# Nanobody design against an ASPIC/UnbV domain-containing protein

A tryptophan on a helix is the landmark of this site on an ASPIC/UnbV domain-containing protein from Gammaproteobacteria. Around it lie an asparagine-rich loop, a few strand residues and the loop that follows the helix.

Target sequence: MVRVRTTVQDQVIKIQDSNMDTKFNSLLWHDAQLLSISIDRSNAGNNDIITFVIKWPDGNQNNIVFNDCYLFDARMNFGVVSEESILEAICLDEGVQIPDIKSKWQSLEVTLDDLRCYRIITNSTNSQIDIYALSYALS

Starting nanobody (VHH): DVQLVESGGGVVQPGGSLRLSCVASGYDFSSLIMGWYRQAPGKEREKVAHIFGNRRTQYADSAKGRFTISRDESKNTVYLQMNSLRPEDTAAYYCRAIIPAYFVGYWGQGTLVTVSS

Folding the sequences together gives this model.
Amino acid sequence: MVRVRTTVQDQVIKIQDSNMDTKFNSLLWHDAQLLSISIDRSNAGNNDIITFVIKWPDGNQNNIVFNDCYLFDARMNFGVVSEESILEAICLDEGVQIPDIKSKWQSLEVTLDDLRCYRIITNSTNSQIDIYALSYALS
Amino acid sequence: DVQLVESGGGVVQPGGSLRLSCVASGYDFSSLIMGWYRQAPGKEREKVAHIFGNRRTQYADSAKGRFTISRDESKNTVYLQMNSLRPEDTAAYYCRAIIPAYFVGYWGQGTLVTVSS
């Protein structure tokens, strides 16, 4: 696996884990709409999945599937009667919770080198959503 | 308790290949993180590779490019394909199963791999 934080994506691997920061950050987040969030814990601890349904500013819609999730930290204000529009989103390889998550799993010799914090901040509700996951995919 | 039965070890010449197999029972296989470890004489046991239920893999530096871990859900089996074997790969190879929900791991009895001319 090629670890490149801000450079060209390696396409040899069937999972897009090289350049995940750059590809995620380059999506058309500003004024996209977060339509739904779903959480699948049917294989807890082995593959926890969070799915966002996003409507992009161009009108297209995708599912964004975060795989191998280890923490979901979201504060959302439903008292603001508005669409959940996105101000910005960013993939971070240094987050407050990353060292603690890695340390917990090290006791079983499971390394989480690809762990990233995927942060989404909304416009009208000023919500912050942090997803700690090993990878994501568009579908 | 998870039971693990390894097979496929043996004696092989340098440059050769072997495929190790490990059958897991006693727990839902799709819920296990599976792995291969090895211990050479006089050395500490070291991780070779892990494979998650969604088939995501992790490799030790010494294994990258030569070894491939895979899993077959229909047979409850994890494999280690070892290519371009070198004398320093000589070791007892152990299968490991981890149950993430309980933070517990299990070990197999090991299978011996000897790489010599």

Numbering runs sequentially along each chain and follows no antibody scheme. Residues belong to the nanobody unless marked as the target's. However reasonable they look, the structures and binding effects described here are computed, not measured.

## 1. Q58E

Q58 in CDR2 rests against target T111 and hydrogen-bonds to its side chain and backbone. With glutamate, the nanobody is a better predicted binder and becomes the working design. E58 bonds to the backbone of target T111 and L112 and touches target V110, though framework Y37 loses its bond to target E109. A carboxylate probably suits the backbone NH groups along this loop.

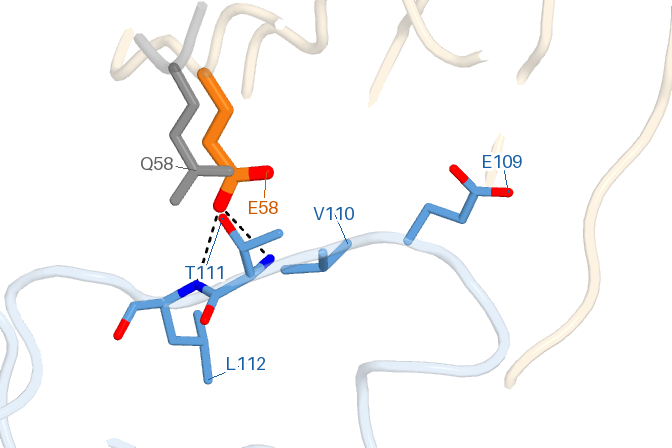
Q58E beside target E109, V110, T111 and L112, with the old side chain gray, the new one orange and target residues blue. Only one of the repeated predictions is pictured each time, with dashes for its possible hydrogen bonds; a bond that most other predictions lack is treated as absent in the text.

## 2. N54I, E58W, R96K

In CDR2, N54 touches target N47 and hydrogen-bonds to target D68, while E58 holds the loop after the helix. R96 in CDR3 bonds to the backbone of target L108. This variant is a far poorer predicted binder. It cannot be placed reliably on the target, and the loss cannot be assigned to any one mutation.

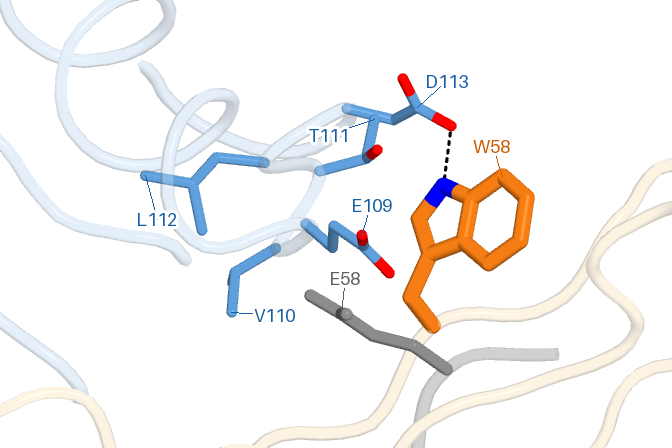
E58W with target residues E109 through D113.

## 3. L32S

L32 in CDR1 only grazes target N46. Serine here gives a poorer predicted binder. S32 makes no lasting contact, and hydrogen bonds from S30 to target N43 and from E58 to the target T111 backbone disappear. Leucine may help by supporting the shape of CDR1.

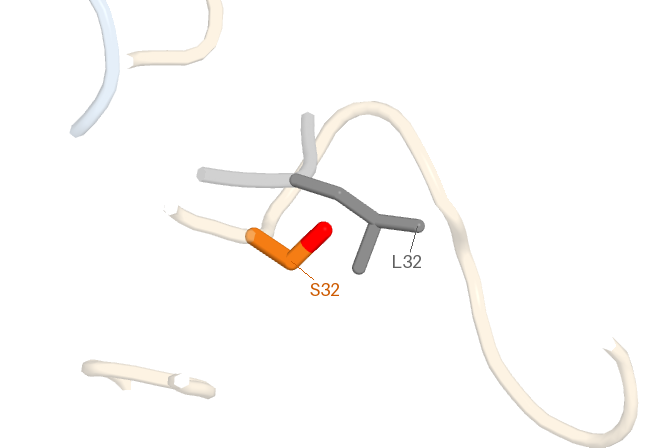
L32S, with no target residue near enough to draw.

## 4. P100F

P100 in CDR3 nestles against target G45, N46 and W105. The phenylalanine variant is a much poorer predicted binder, with no dependable binding geometry. The large ring may not fit, or CDR3 may need proline's rigidity.

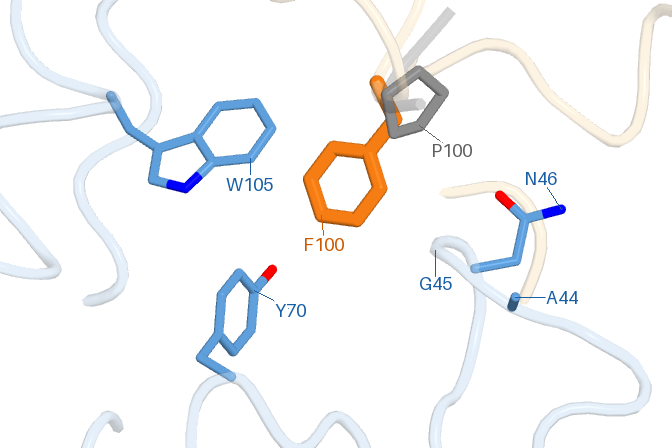
P100F among target A44, G45, N46, Y70 and W105.

## 5. N54R

N54, which lies against target N47 and bonds to target D68, now changes alone. The result is a poorer predicted binder. R54 still touches target N47 but does not bond to target D68, despite their opposite charges, and neighboring G53 loses its backbone bond to target N46. Arginine is probably too long for this spot.

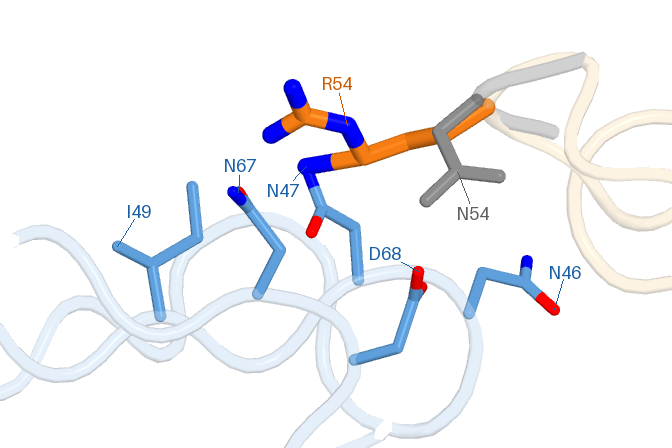
N54R near target N46, N47 and D68.

## 6. R56G

In the working design, R56 of CDR2 forms a salt bridge with target D68, bonds to target Y70 and leans on target L134. Removing its side chain makes a poorer predicted binder. G56 has no stable contact, and the nanobody shifts, taking P100 off target G45 and N46. Both the missing anchor and glycine's flexibility could contribute.

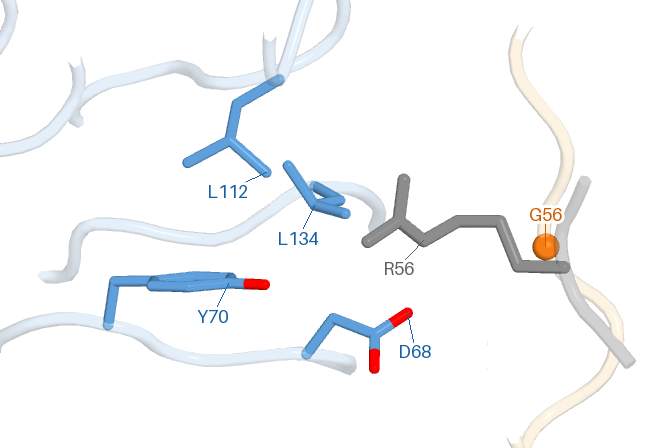
R56G with target D68, Y70, L112 and L134.

## 7. S30R, L32H, A101P

In CDR1, the S30 backbone bonds to target N43 and N46, and L32 brushes target N46. A101 in CDR3 has no regular partner. Together the mutations yield a far poorer predicted binder. No trustworthy complex emerges, so contacts cannot explain the result.

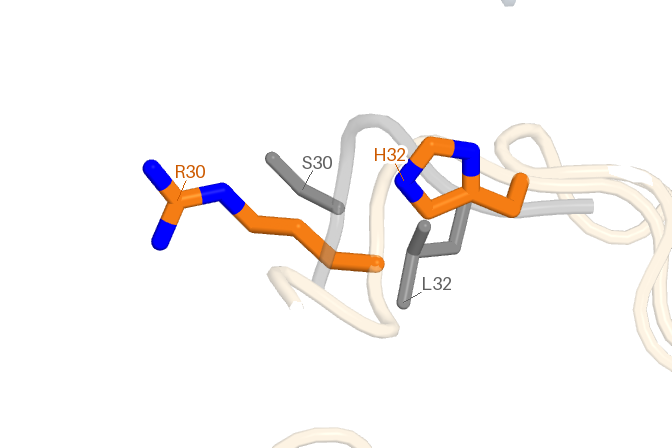
S30R and L32H, with no target residue within drawing distance.

## 8. S31K, A101L, V104T

S31 in CDR1 lightly touches target N43 and N46, while A101 and V104 in CDR3 make no lasting contact. This variant is a far better predicted binder, and all three mutations enter the working design. K31 bonds to target N46 through its backbone, L101 skims target A44, and T104 just reaches target L108. Better seating of CDR1 may explain the gain, but no mutation can be credited individually.

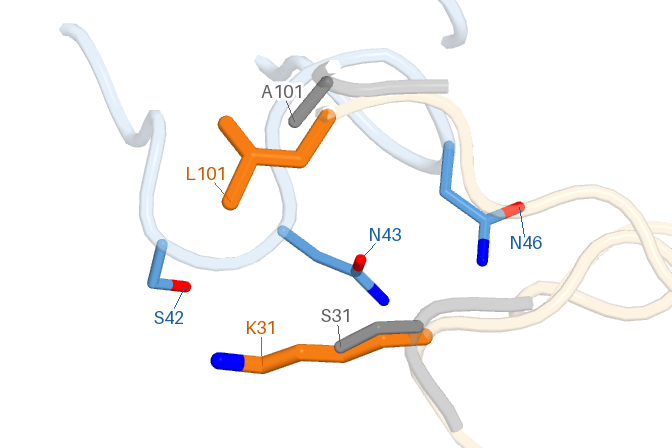
S31K and A101L with target S42, N43 and N46.

## 9. H50R, R56K, F103Y

H50 in CDR2 lies against target E109 and V110, R56 engages target D68, Y70 and L134, and F103 in CDR3 covers target W105 and L108. The combination is a much poorer predicted binder. Its placement is too uncertain to reveal why, but chemically similar replacements are evidently not always mild in combination.

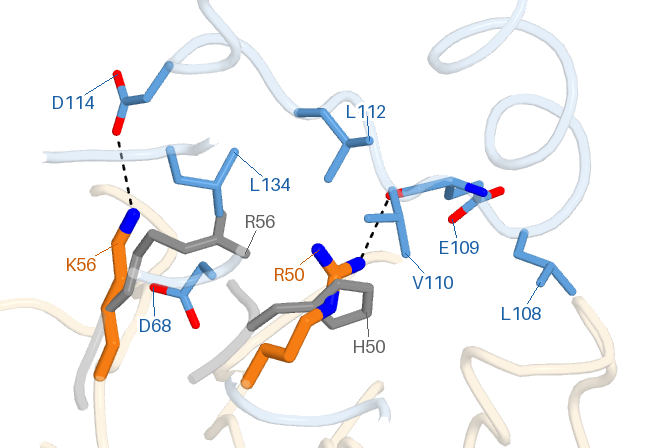
R56K and H50R near target D68, E109, V110 and L134.

## 10. I33Q, H50Y, P100N

I33 in CDR1 grazes target G45, N46 and W105. H50 meets target E109 and V110, and P100 sits on target G45 and N46. A far poorer predicted binder results. Q33 brushes target V110, Y50 touches it and bonds to the target L108 backbone, and N100 contacts target W105. Meanwhile S30, K31 and N54 lose bonds to the target's asparagine-rich loop, a cost that probably outweighs the new contacts.

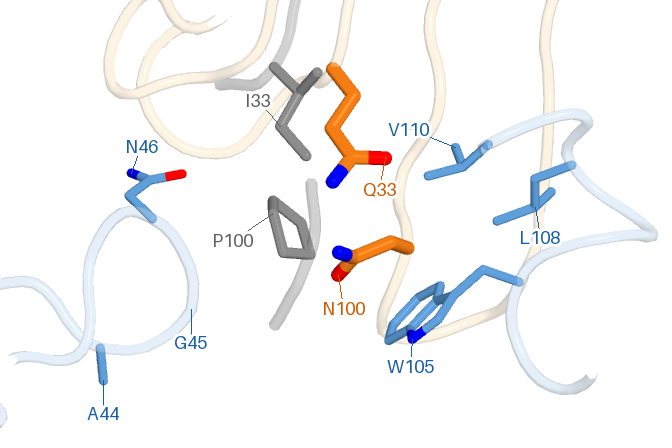
P100N and I33Q among target G45, N46, W105 and V110.

## 11. N54L

N54 now hydrogen-bonds to target N47 and D68. Leucine, similar in size but nonpolar, makes the nanobody a much poorer predicted binder. L54 finds no steady partner, and backbone bonds from S30 to target N43 and from G53 to target N46 vanish. Together with N54R, this suggests that the position needs a side chain both short and polar.

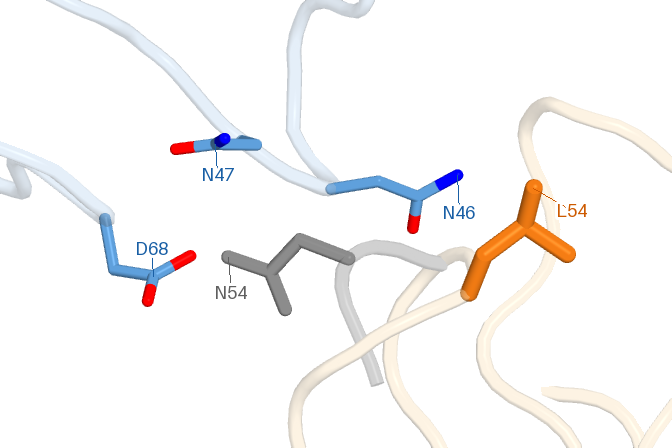
N54L beside target N46, N47 and D68.

## 12. F103W

F103 rests on the target helix at W105 and L108. The tryptophan variant is a better predicted binder and takes over as the working design. W103 keeps those contacts, reaches target K104 and hydrogen-bonds to target S107, although P100 loses touch with target N46. The indole likely helps by offering both a broader surface and an NH donor.

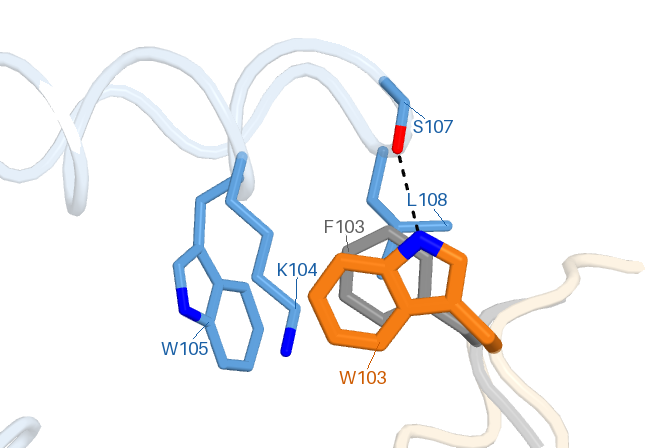
F103W with target K104, W105, S107 and L108.

## 13. L32F, I33R, I98V

The L32 backbone now bonds to target N46, I33 skims target G45 and N46, and I98 in CDR3 presses against target L108. This variant is a far poorer predicted binder, without a reliable bound position. Crowding near the asparagine-rich loop and reduced nonpolar contact with the helix are both possible, but neither is isolated.

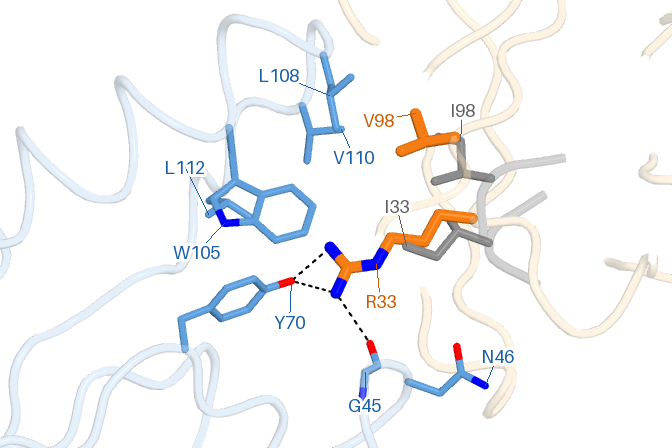
I33R and I98V near target G45, N46, W105 and L108.

## 14. L32S

Serine replaces L32 again, this time in a design where that residue's backbone bonds to target N46. The outcome is a much poorer predicted binder. S32 disengages, and S30 and K31 lose their backbone bonds to the asparagine-rich loop, while N54 picks up contact with target N46. As in variant 3, leucine seems to support CDR1, which now has more bonding to lose.

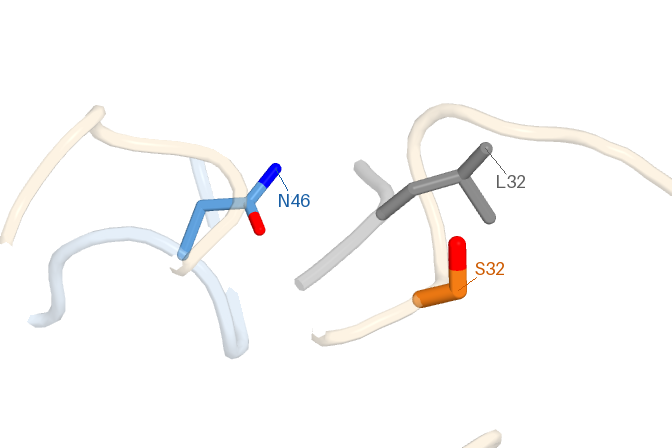
L32S beside target N46.

## 15. W103L

W103 spans target K104, W105 and L108 and bonds to target S107. Leucine leaves the nanobody a far poorer predicted binder. L103 retains only target W105 and L108, and bonds from L32 to target N46 and from N54 to target N47 also go. The helix appears to favor a broad aromatic ring over a smaller aliphatic group.

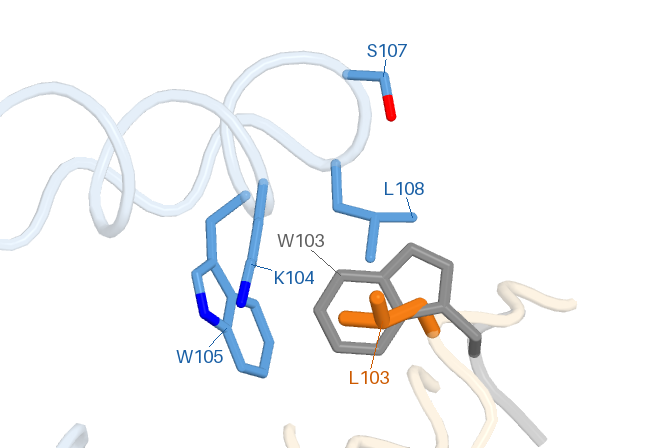
W103L with target K104, W105, S107 and L108.

## 16. F52Y

F52 in CDR2 sits against target V110. Adding a hydroxyl produces a much poorer predicted binder. Y52 keeps that contact, but S30 loses its backbone bond to target N43, and K31 and L32 lose theirs to target N46. The hydroxyl may be hard to accommodate, disturbing how CDR1 meets the target loop.

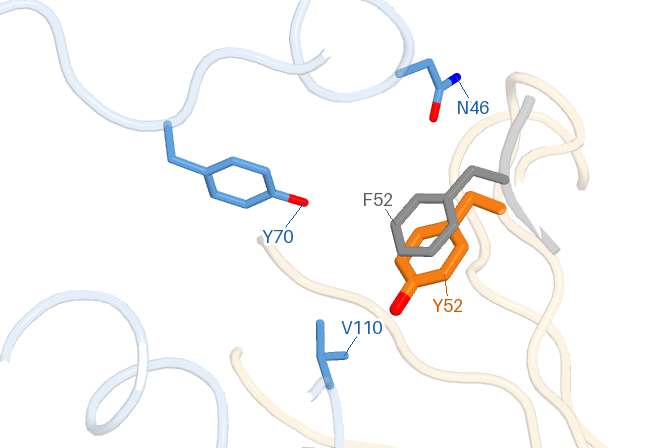
F52Y among target N46, Y70 and V110.

## The final design

The best design carries S31K, Q58E, A101L, F103W and V104T. It is a far better predicted binder than the starting nanobody, and its interface is modelled with confidence.

Final sequence: DVQLVESGGGVVQPGGSLRLSCVASGYDFSKLIMGWYRQAPGKEREKVAHIFGNRRTEYADSAKGRFTISRDESKNTVYLQMNSLRPEDTAAYYCRAIIPLYWTGYWGQGTLVTVSS

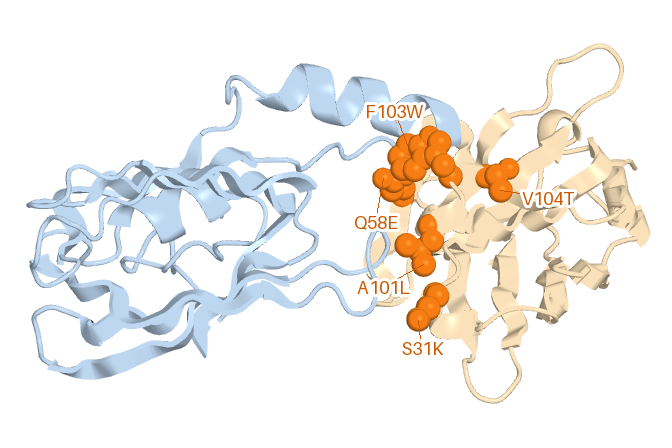
The whole final complex, with the target pale blue, the nanobody pale orange and side chains that differ from the start as orange spheres.

## What this target wants

At the target's asparagine-rich loop, the predictions favor backbone hydrogen bonds: S30, K31, L32 and G53 all converge on target N46. Leucine at 32 and phenylalanine at 52 appear to preserve this arrangement, with P100 resting on target G45 nearby. K31, L101 and T104 are supported only as a set.

In CDR2, they favor a short polar residue at 54 for target N47 and D68, arginine at 56 for target D68 and Y70, and glutamate at 58 for the backbone of target T111 and L112. At the helix they favor a large aromatic donor, W103, while R96 and I98 engage target L108.

The predictions argue against long or nonpolar residues at 54, smaller side chains at 32, 56 or 103, a bulky ring at 100 and a hydroxyl at 52. New contacts elsewhere are not expected to make up for lost hydrogen bonds to the asparagine-rich loop.